Q: A lone phenylalanine sits among the lysines and arginines of this site on the DUF995 domain-containing protein from Pseudaestuariivita atlantica.

The target sequence is: MVLGAATAFADPKPKNAKITDSQTVANFYAGTSRIWTGCKGGVYFGGGFEATAYCNKQGPAVAVGKWSVKKGVICSNLTWFWKEGSGVGSKPGDRPNCIAHVTDAEGNIWRRWNDDTDWWRLQPIKDDTKAKKGNAFKGKISRMRRKLNV

The starting minibinder, 94 residues long, is: SEDENDALFSIDYEGKTAFIDLEKGDEENEYYVYVNIEGGDHGELILTGEEAAEVEALLALVKEATADVDEDDFVVDVTNDEIKAAAEKFIARI

The two are predicted to dock like this:
């Protein structure tokens, strides 16, 4: 027996939800930065399906790659670079980071990160402290790419 | 850590988000200021001497104004008028 409404933060997949239209998903993310927890950074979904990212957890790292949307799923495939002694470390993008989207019967969009089981209601950018219009990390990315010559 | 000697914040600038990145440089009395306006201009200033002292003062104000913000909110939206005015002086130079 299930009582009450699900919370706005994490829920099972909404009943009778349909895959969100991919153009709708693309429009929501294009030209925005999404801030991650745990690594002081995030990803920018740029024009031409280009993606850039910055992360500072055990030291700063920068990434470049591509993003795409298929069947309501936005994925970014990033190659990471960092300073390693006098040289440059790198890790090619062999596992994309993906977010799936479904629309419930009331028109609310829900998202699920990677292989998680929990779904989160999609908030307008203005109401999401982890979403910014524009490239929030451009300075950090530009400086690191220049220093690393990548 | 050394990362605590920088700040990345945003202000509302003419109805758009302007991202301001303040970072201590590699040399003594040196600061980088990067400005990136949503859909607009971007650029970097490398400041020394008296101008670097102004950046250091701005950094201290930003740290004070954001001291109670959740550490998981990496890029802080700032509405403080003194901070905004100082940032706009750097925007004008890009």
């Amino acid at each position: 027996m299930v009582l009450g409404a699900a919370t706005a933060f994490a829920d099972p997949k909404p009943k009778n939800a349909k895959i969100t239209d991919s153009q709708t998903v693309a429009n929501f993310y294009a030209g925005t930065s999404r801030i991650w927890t745990g690594c002081k950074g995030g990803v920018y979904f740029g024009g031409g399906f280009e993606a850039t990212a910055y992360c500072n957890k055990q030291g700063p790292a920068v990434a470049v790659g591509k993003w795409s949307v298929k069947k309501g799923v936005i994925c970014s495939n990033l190659t990471w670079f960092w300073k390693e002694g006098s040289g440059v470390g790198s890790k090619p993008g062999d596992r994309p980071n993906c977010i799936a989207h479904v629309t419930d019967a009331e028109g609310n969009i829900w998202r699920r990160w990677n292989d998680d089981t929990d779904w989160w209601r999609l908030q307008p950018i203005k109401d999401d402290t982890k979403a910014k219009k524009g490239n929030a990390f451009k300075g950090k990315i530009s400086r690191m790419r220049r220093k690393l010559n990548v | 850590s050394e990362d605590e000697n920088d700040a990345l914040f945003s202000i509302d600038y003419e109805g758009k988000t302007a991202f301001i990145d303040l970072e201590k440089g590699d040399e003594e009395n040196e600061y980088y200021v990067y400005v990136n306006i949503e859909g607009g201009d971007h650029g970097e200033l490398i400041l020394t001497g008296e101008e670097a002292a102004e950046v250091e003062a701005l950094l201290a104000l930003v740290k004070e104004a954001t001291a109670d913000v959740d550490e998981d909110d990496f890029v802080v939206d700032v509405t403080n008028d003194e901070i905004k005015a100082a940032a706009e002086k750097f925007i004008a130079r890009i």

How do they meet?

A: Every structure and binding outcome here is computed rather than measured. That phenylalanine, target F137, touches binder L8, F74 and V75. Binder F19 lies along target residues K132 to A136, while the binder's acidic side chains form salt bridges with the surrounding positive charges.

Q: What happens with D21V/E38L/V75S?

A: Predicted affinity decreases sharply, and the candidate cannot be placed reliably. In the starting binder, D21 pairs with target K140, E38 rests against target K133, and V75 nestles among target I35, K132, A136 and F137. Losing a charge and putting polar serine in a largely nonpolar patch could both hurt.

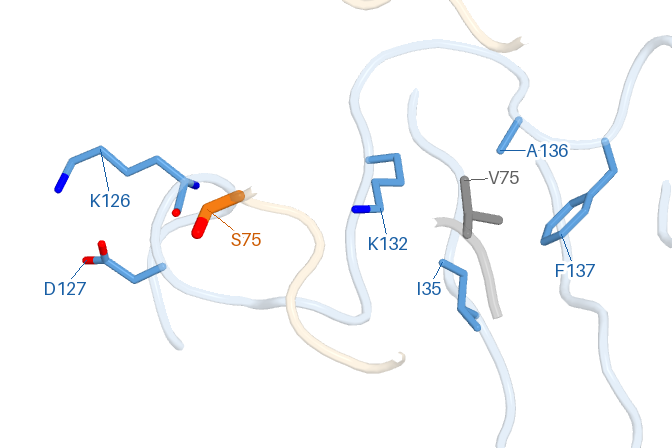
V75S is overlaid on the earlier pose near target I35, K132, A136 and F137, with the old side chain gray, the new one orange and target residues blue. Here and below, any dashes link polar atoms that lie close in one sampled model; the description keeps to bonds found in a majority of the models.

Q: And E44H/F74L?

A: There is a large decrease in predicted affinity. Binder E44, on the fourth strand, bridges to target R143 and R146, whereas histidine only grazes R146. In the binder's loop, leucine at 74 keeps target K40 but loses G41, F137 and K140. Either loss could be responsible.

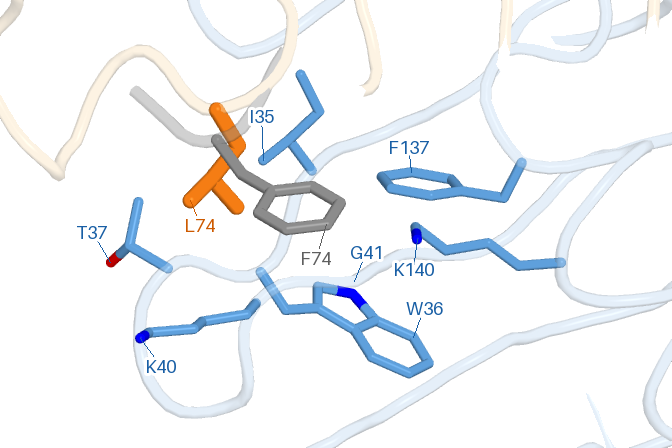
F74L is shown with target K40, G41, F137 and K140.

Q: How does F19Y/D26I/E38W fare?

A: Predicted affinity decreases steeply. Tyrosine on the second strand keeps most of the old contacts and hydrogen-bonds to the backbone of target K133. In the binder's loops, I26 gives up a faint touch on target K147, and W38 lies against target K133 and G134. These modest differences do not readily explain the drop.

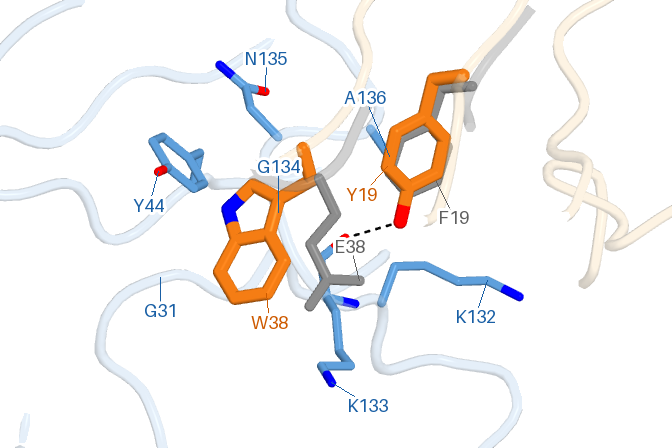
F19Y and E38W appear beside target K132 to A136.

Q: What about F19V/E23M?

A: Predicted affinity decreases. Valine reaches only target A136, a fraction of the stretch the ring covers. Methionine, also on the second strand, touches target G139 and K140 but cannot replace glutamate's salt bridges to K140 and R143. The binder also shifts position, further blurring the cause.

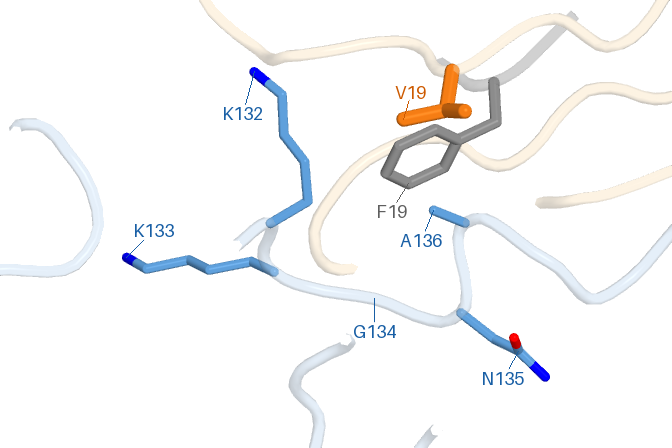
F19V is shown against target K132 to A136.

Q: What does Y34F/H42S do?

A: Predicted affinity increases, making this the best design so far. On the binder's third strand, F34 still lies against target K138 and G139, so the hydroxyl seems dispensable. On the fourth, S42 keeps contact with target K138 and adds a hydrogen bond to it. That bond may help, though the two changes are not separated. Both carry forward.

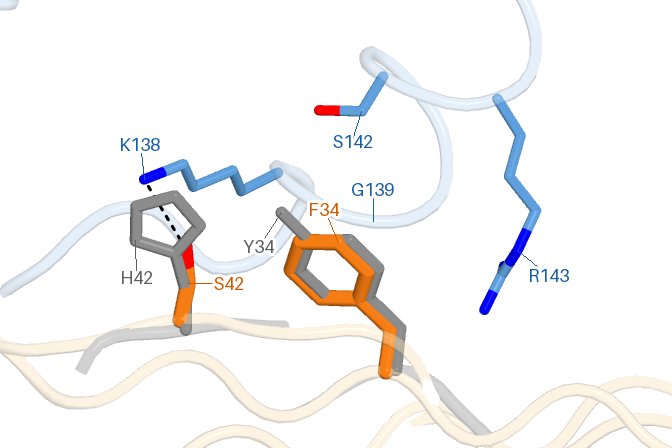
Y34F and H42S are drawn with target K138, G139, S142 and R143.

Q: On that background, what comes of F19D/Y32N/N36W?

A: Predicted affinity decreases greatly, leaving no dependable arrangement of the pair. The candidate removes binder F19's broad contact, Y32's contact with target R143, and N36's hydrogen bond to the backbone of target N135. Small polar groups probably replace rings poorly here, and tryptophan may crowd the asparagine's spot.

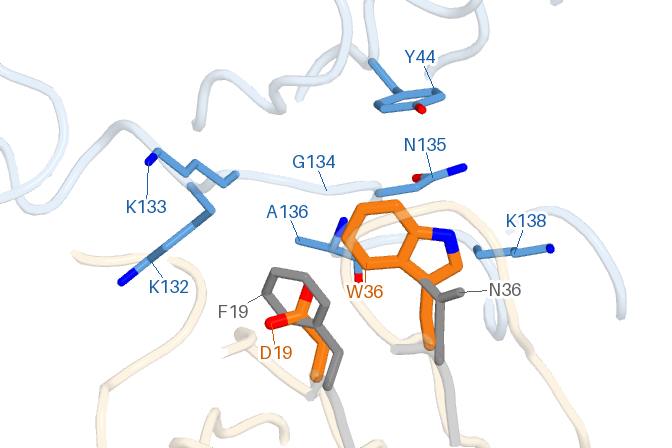
F19D and N36W are overlaid on the earlier pose near target K132 to A136 and K138.

Q: And E23D/V33Q/V75W?

A: This brings a large decrease in predicted affinity. Tryptophan at 75 loses valine's contact with target F137 and its backbone hydrogen bond to target K132, suggesting it is too bulky. Binder D23 forms its salt bridge with target K140 instead of R143. Binder position 33 has no lasting target contact either way, so any effect there may come through the fold.

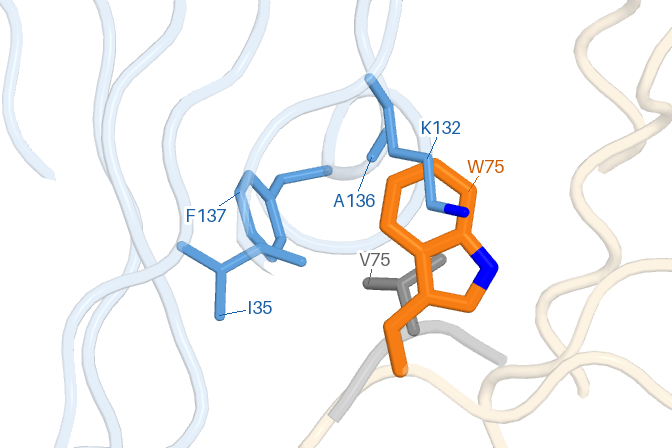
V75W is shown among target I35, K132, A136 and F137.

Q: How about E38M/E71D/D73E?

A: Predicted affinity decreases markedly. Among these loop changes, M38 keeps target K133 and G134, and D71 loses a marginal touch on target K40. Binder E73 retains the hydrogen bond to target T129 but loses the salt bridge to K130. The acid's length may therefore matter, although its effect is not isolated.

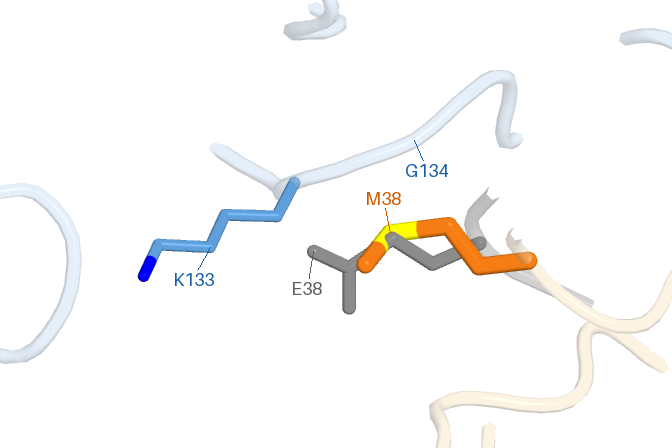
E38M appears beside target K133 and G134.

Q: What follows from S42P/E44L/F74V?

A: Predicted affinity decreases drastically, and no trustworthy complex emerges. The replacements cannot make binder S42's hydrogen bond to target K138 or E44's salt bridge to target R146, and proline may distort their strand. Valine also offers less surface where binder F74 meets target K40, F137 and K140, but its share is unknown.

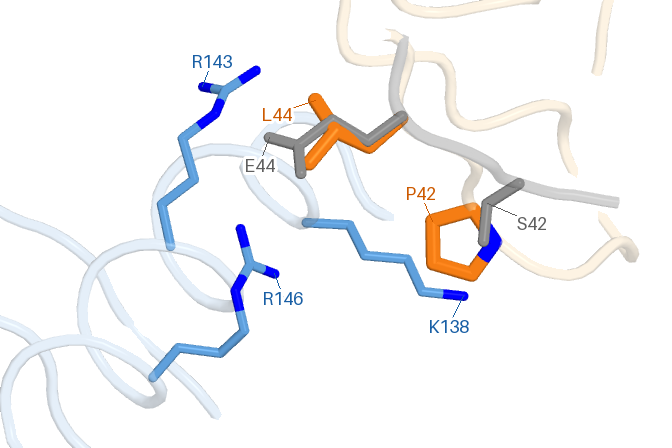
S42P and E44L are overlaid on the earlier pose near target K138, R143 and R146.

Q: What about T17P/E38D/F74W?

A: Predicted affinity increases, and all three changes enter the best design so far. Binder W74 keeps target K40, F137 and K140 and adds I35 and G41. On the second strand, P17 turns a glancing contact with target K133 into a closer one, while the shorter D38 retains only target G134. The broader ring plausibly helps, but it arrives with other changes, and binder L8 and V75 lose touch with target F137.

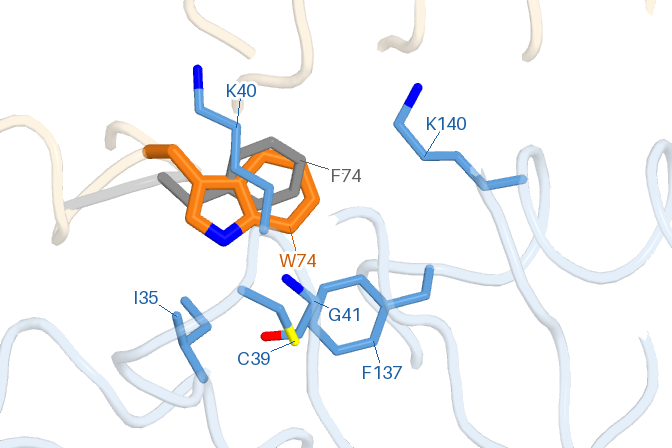
F74W is shown with target I35, K40, G41, F137 and K140.

Q: From there, how does S1D/F19R/E23W do?

A: Predicted affinity decreases sharply. Arginine at 19 hydrogen-bonds to the backbone of target K133 but packs only against A136, and it brings positive charge toward lysines. Tryptophan at 23 touches target R143 while forfeiting the salt bridges to it and K140. Binder position 1 stays peripheral. Poorer packing and charge matching are likely causes.

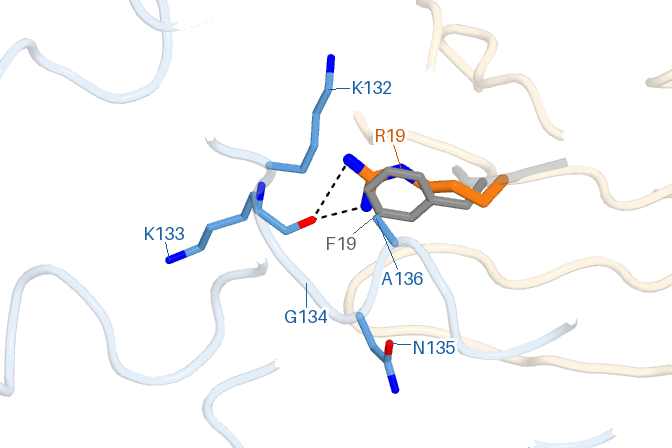
F19R is drawn beside target K132 to A136.

Q: And F19Y/D38E?

A: Predicted affinity is essentially unchanged, so neither is kept. Tyrosine trades contact with target G134 and N135 for a hydrogen bond to the K133 backbone. Binder E38 reaches target K133 as binder P17 loses it. Tyrosine looks tolerable, hinting that the F19Y/D26I/E38W drop owes more to its other changes, though the background differs.

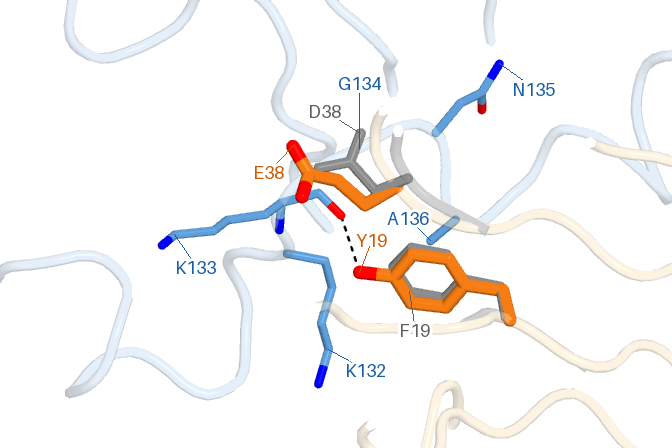
F19Y and D38E appear with target K132 to A136.

Q: What does E2Y/D77W give?

A: It gives a decrease in predicted affinity. The binder's loop residue D77 forms a salt bridge with target K132, which tryptophan merely brushes. Tyrosine at 2, like glutamate, hardly reaches target K40. The lost charge pair is the likelier cause, although binder W74 also loses target K140.

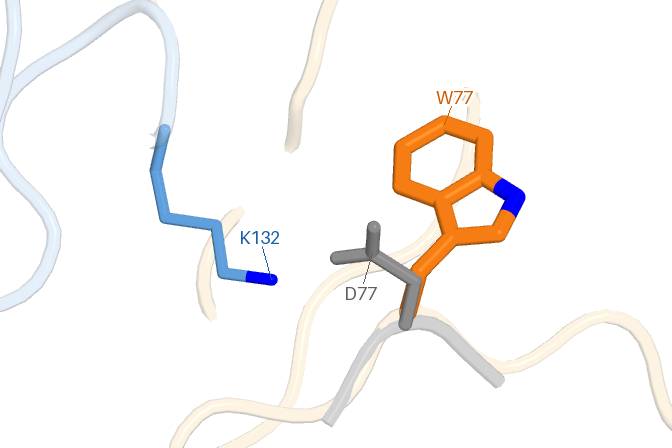
D77W is shown next to target K132.

Q: How does E2Q/F19Y/E23D compare?

A: Predicted affinity holds about level, and the best design so far stands. Binder Q2 only skims target K40, and Y19 again bonds to the backbone of target K133. Binder D23 keeps the salt bridge to target R143 without the one to K140, so a shorter acid appears acceptable here.

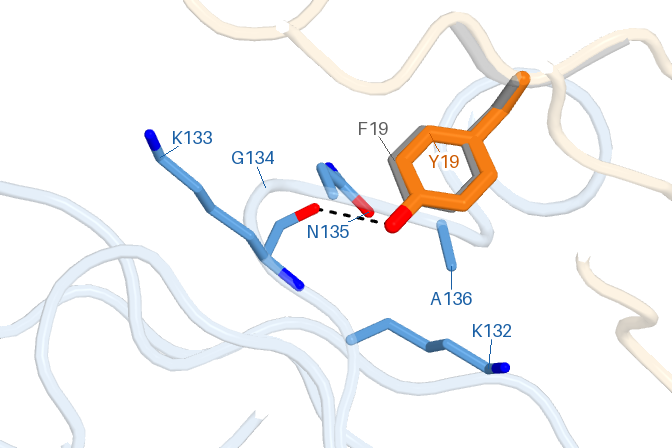
F19Y is drawn along target K132 to A136.

Q: And E2F/W74V?

A: Predicted affinity increases, and both changes are kept. Where glutamate only grazes target K40, binder F2 settles against target K40, Y54, F137 and K140. The smaller V74 retains target K40 and F137. Binder S1 gains a backbone hydrogen bond to target K40, and binder L8 regains target F137. Shrinking position 74 may make room for the new ring. That would fit Y2 making little contact while W74 is present, and L74 or V74 faring badly in candidates without F2, but neither change is tested alone.

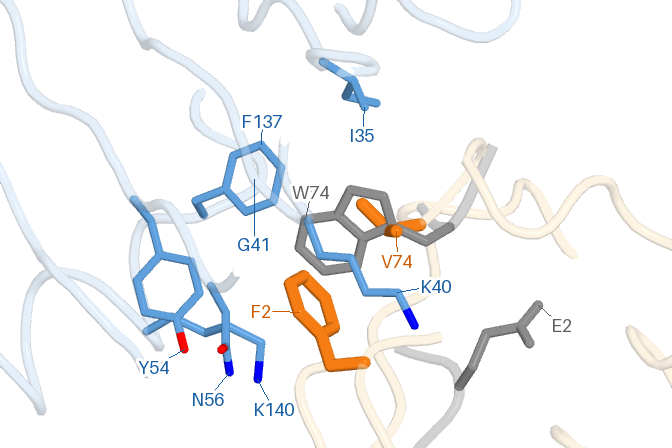
W74V and E2F are shown with target K40, Y54, F137 and K140.

Q: Which design is best overall?

A: This last one, whose predicted affinity is far above the start's and whose interface is modelled with confidence. It carries E2F/T17P/Y34F/E38D/H42S/F74V.

Its sequence is: SFDENDALFSIDYEGKPAFIDLEKGDEENEYYVFVNIDGGDSGELILTGEEAAEVEALLALVKEATADVDEDDVVVDVTNDEIKAAAEKFIARI

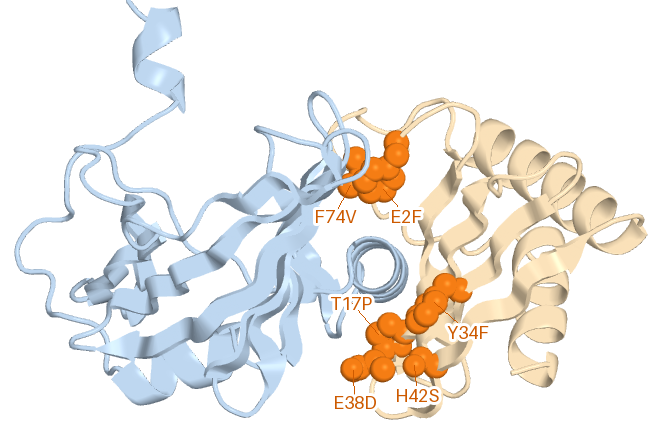
The final complex has the target in pale blue and the binder in pale orange, with side chains that differ from the start as orange spheres.

Q: So what does this target want from a binder?

A: The predictions favor nonpolar packing surrounded by acids, though combined changes leave individual roles inferred. They favor an aromatic ring against target F137 and K140, supplied from binder position 74 or, best here, by F2 paired with V74. Binder position 75 suits a compact valine, and position 19 suits phenylalanine or tyrosine along target K132 to A136. Binder F34, N36 and S42 offer a ring and small hydrogen-bonding groups around target K138.

Among the acids, the favored pattern pairs binder D6 and D21 with target K140, an acid at 23 with target R143, E44 with target R146, D73 with target K130, and D77 with target K132. The predictions argue against neutralizing the acids at 21, 23, 44 or 77, against small or charged residues at 19, against serine or tryptophan at 75, and against shrinking 74 with no other ring to take its place.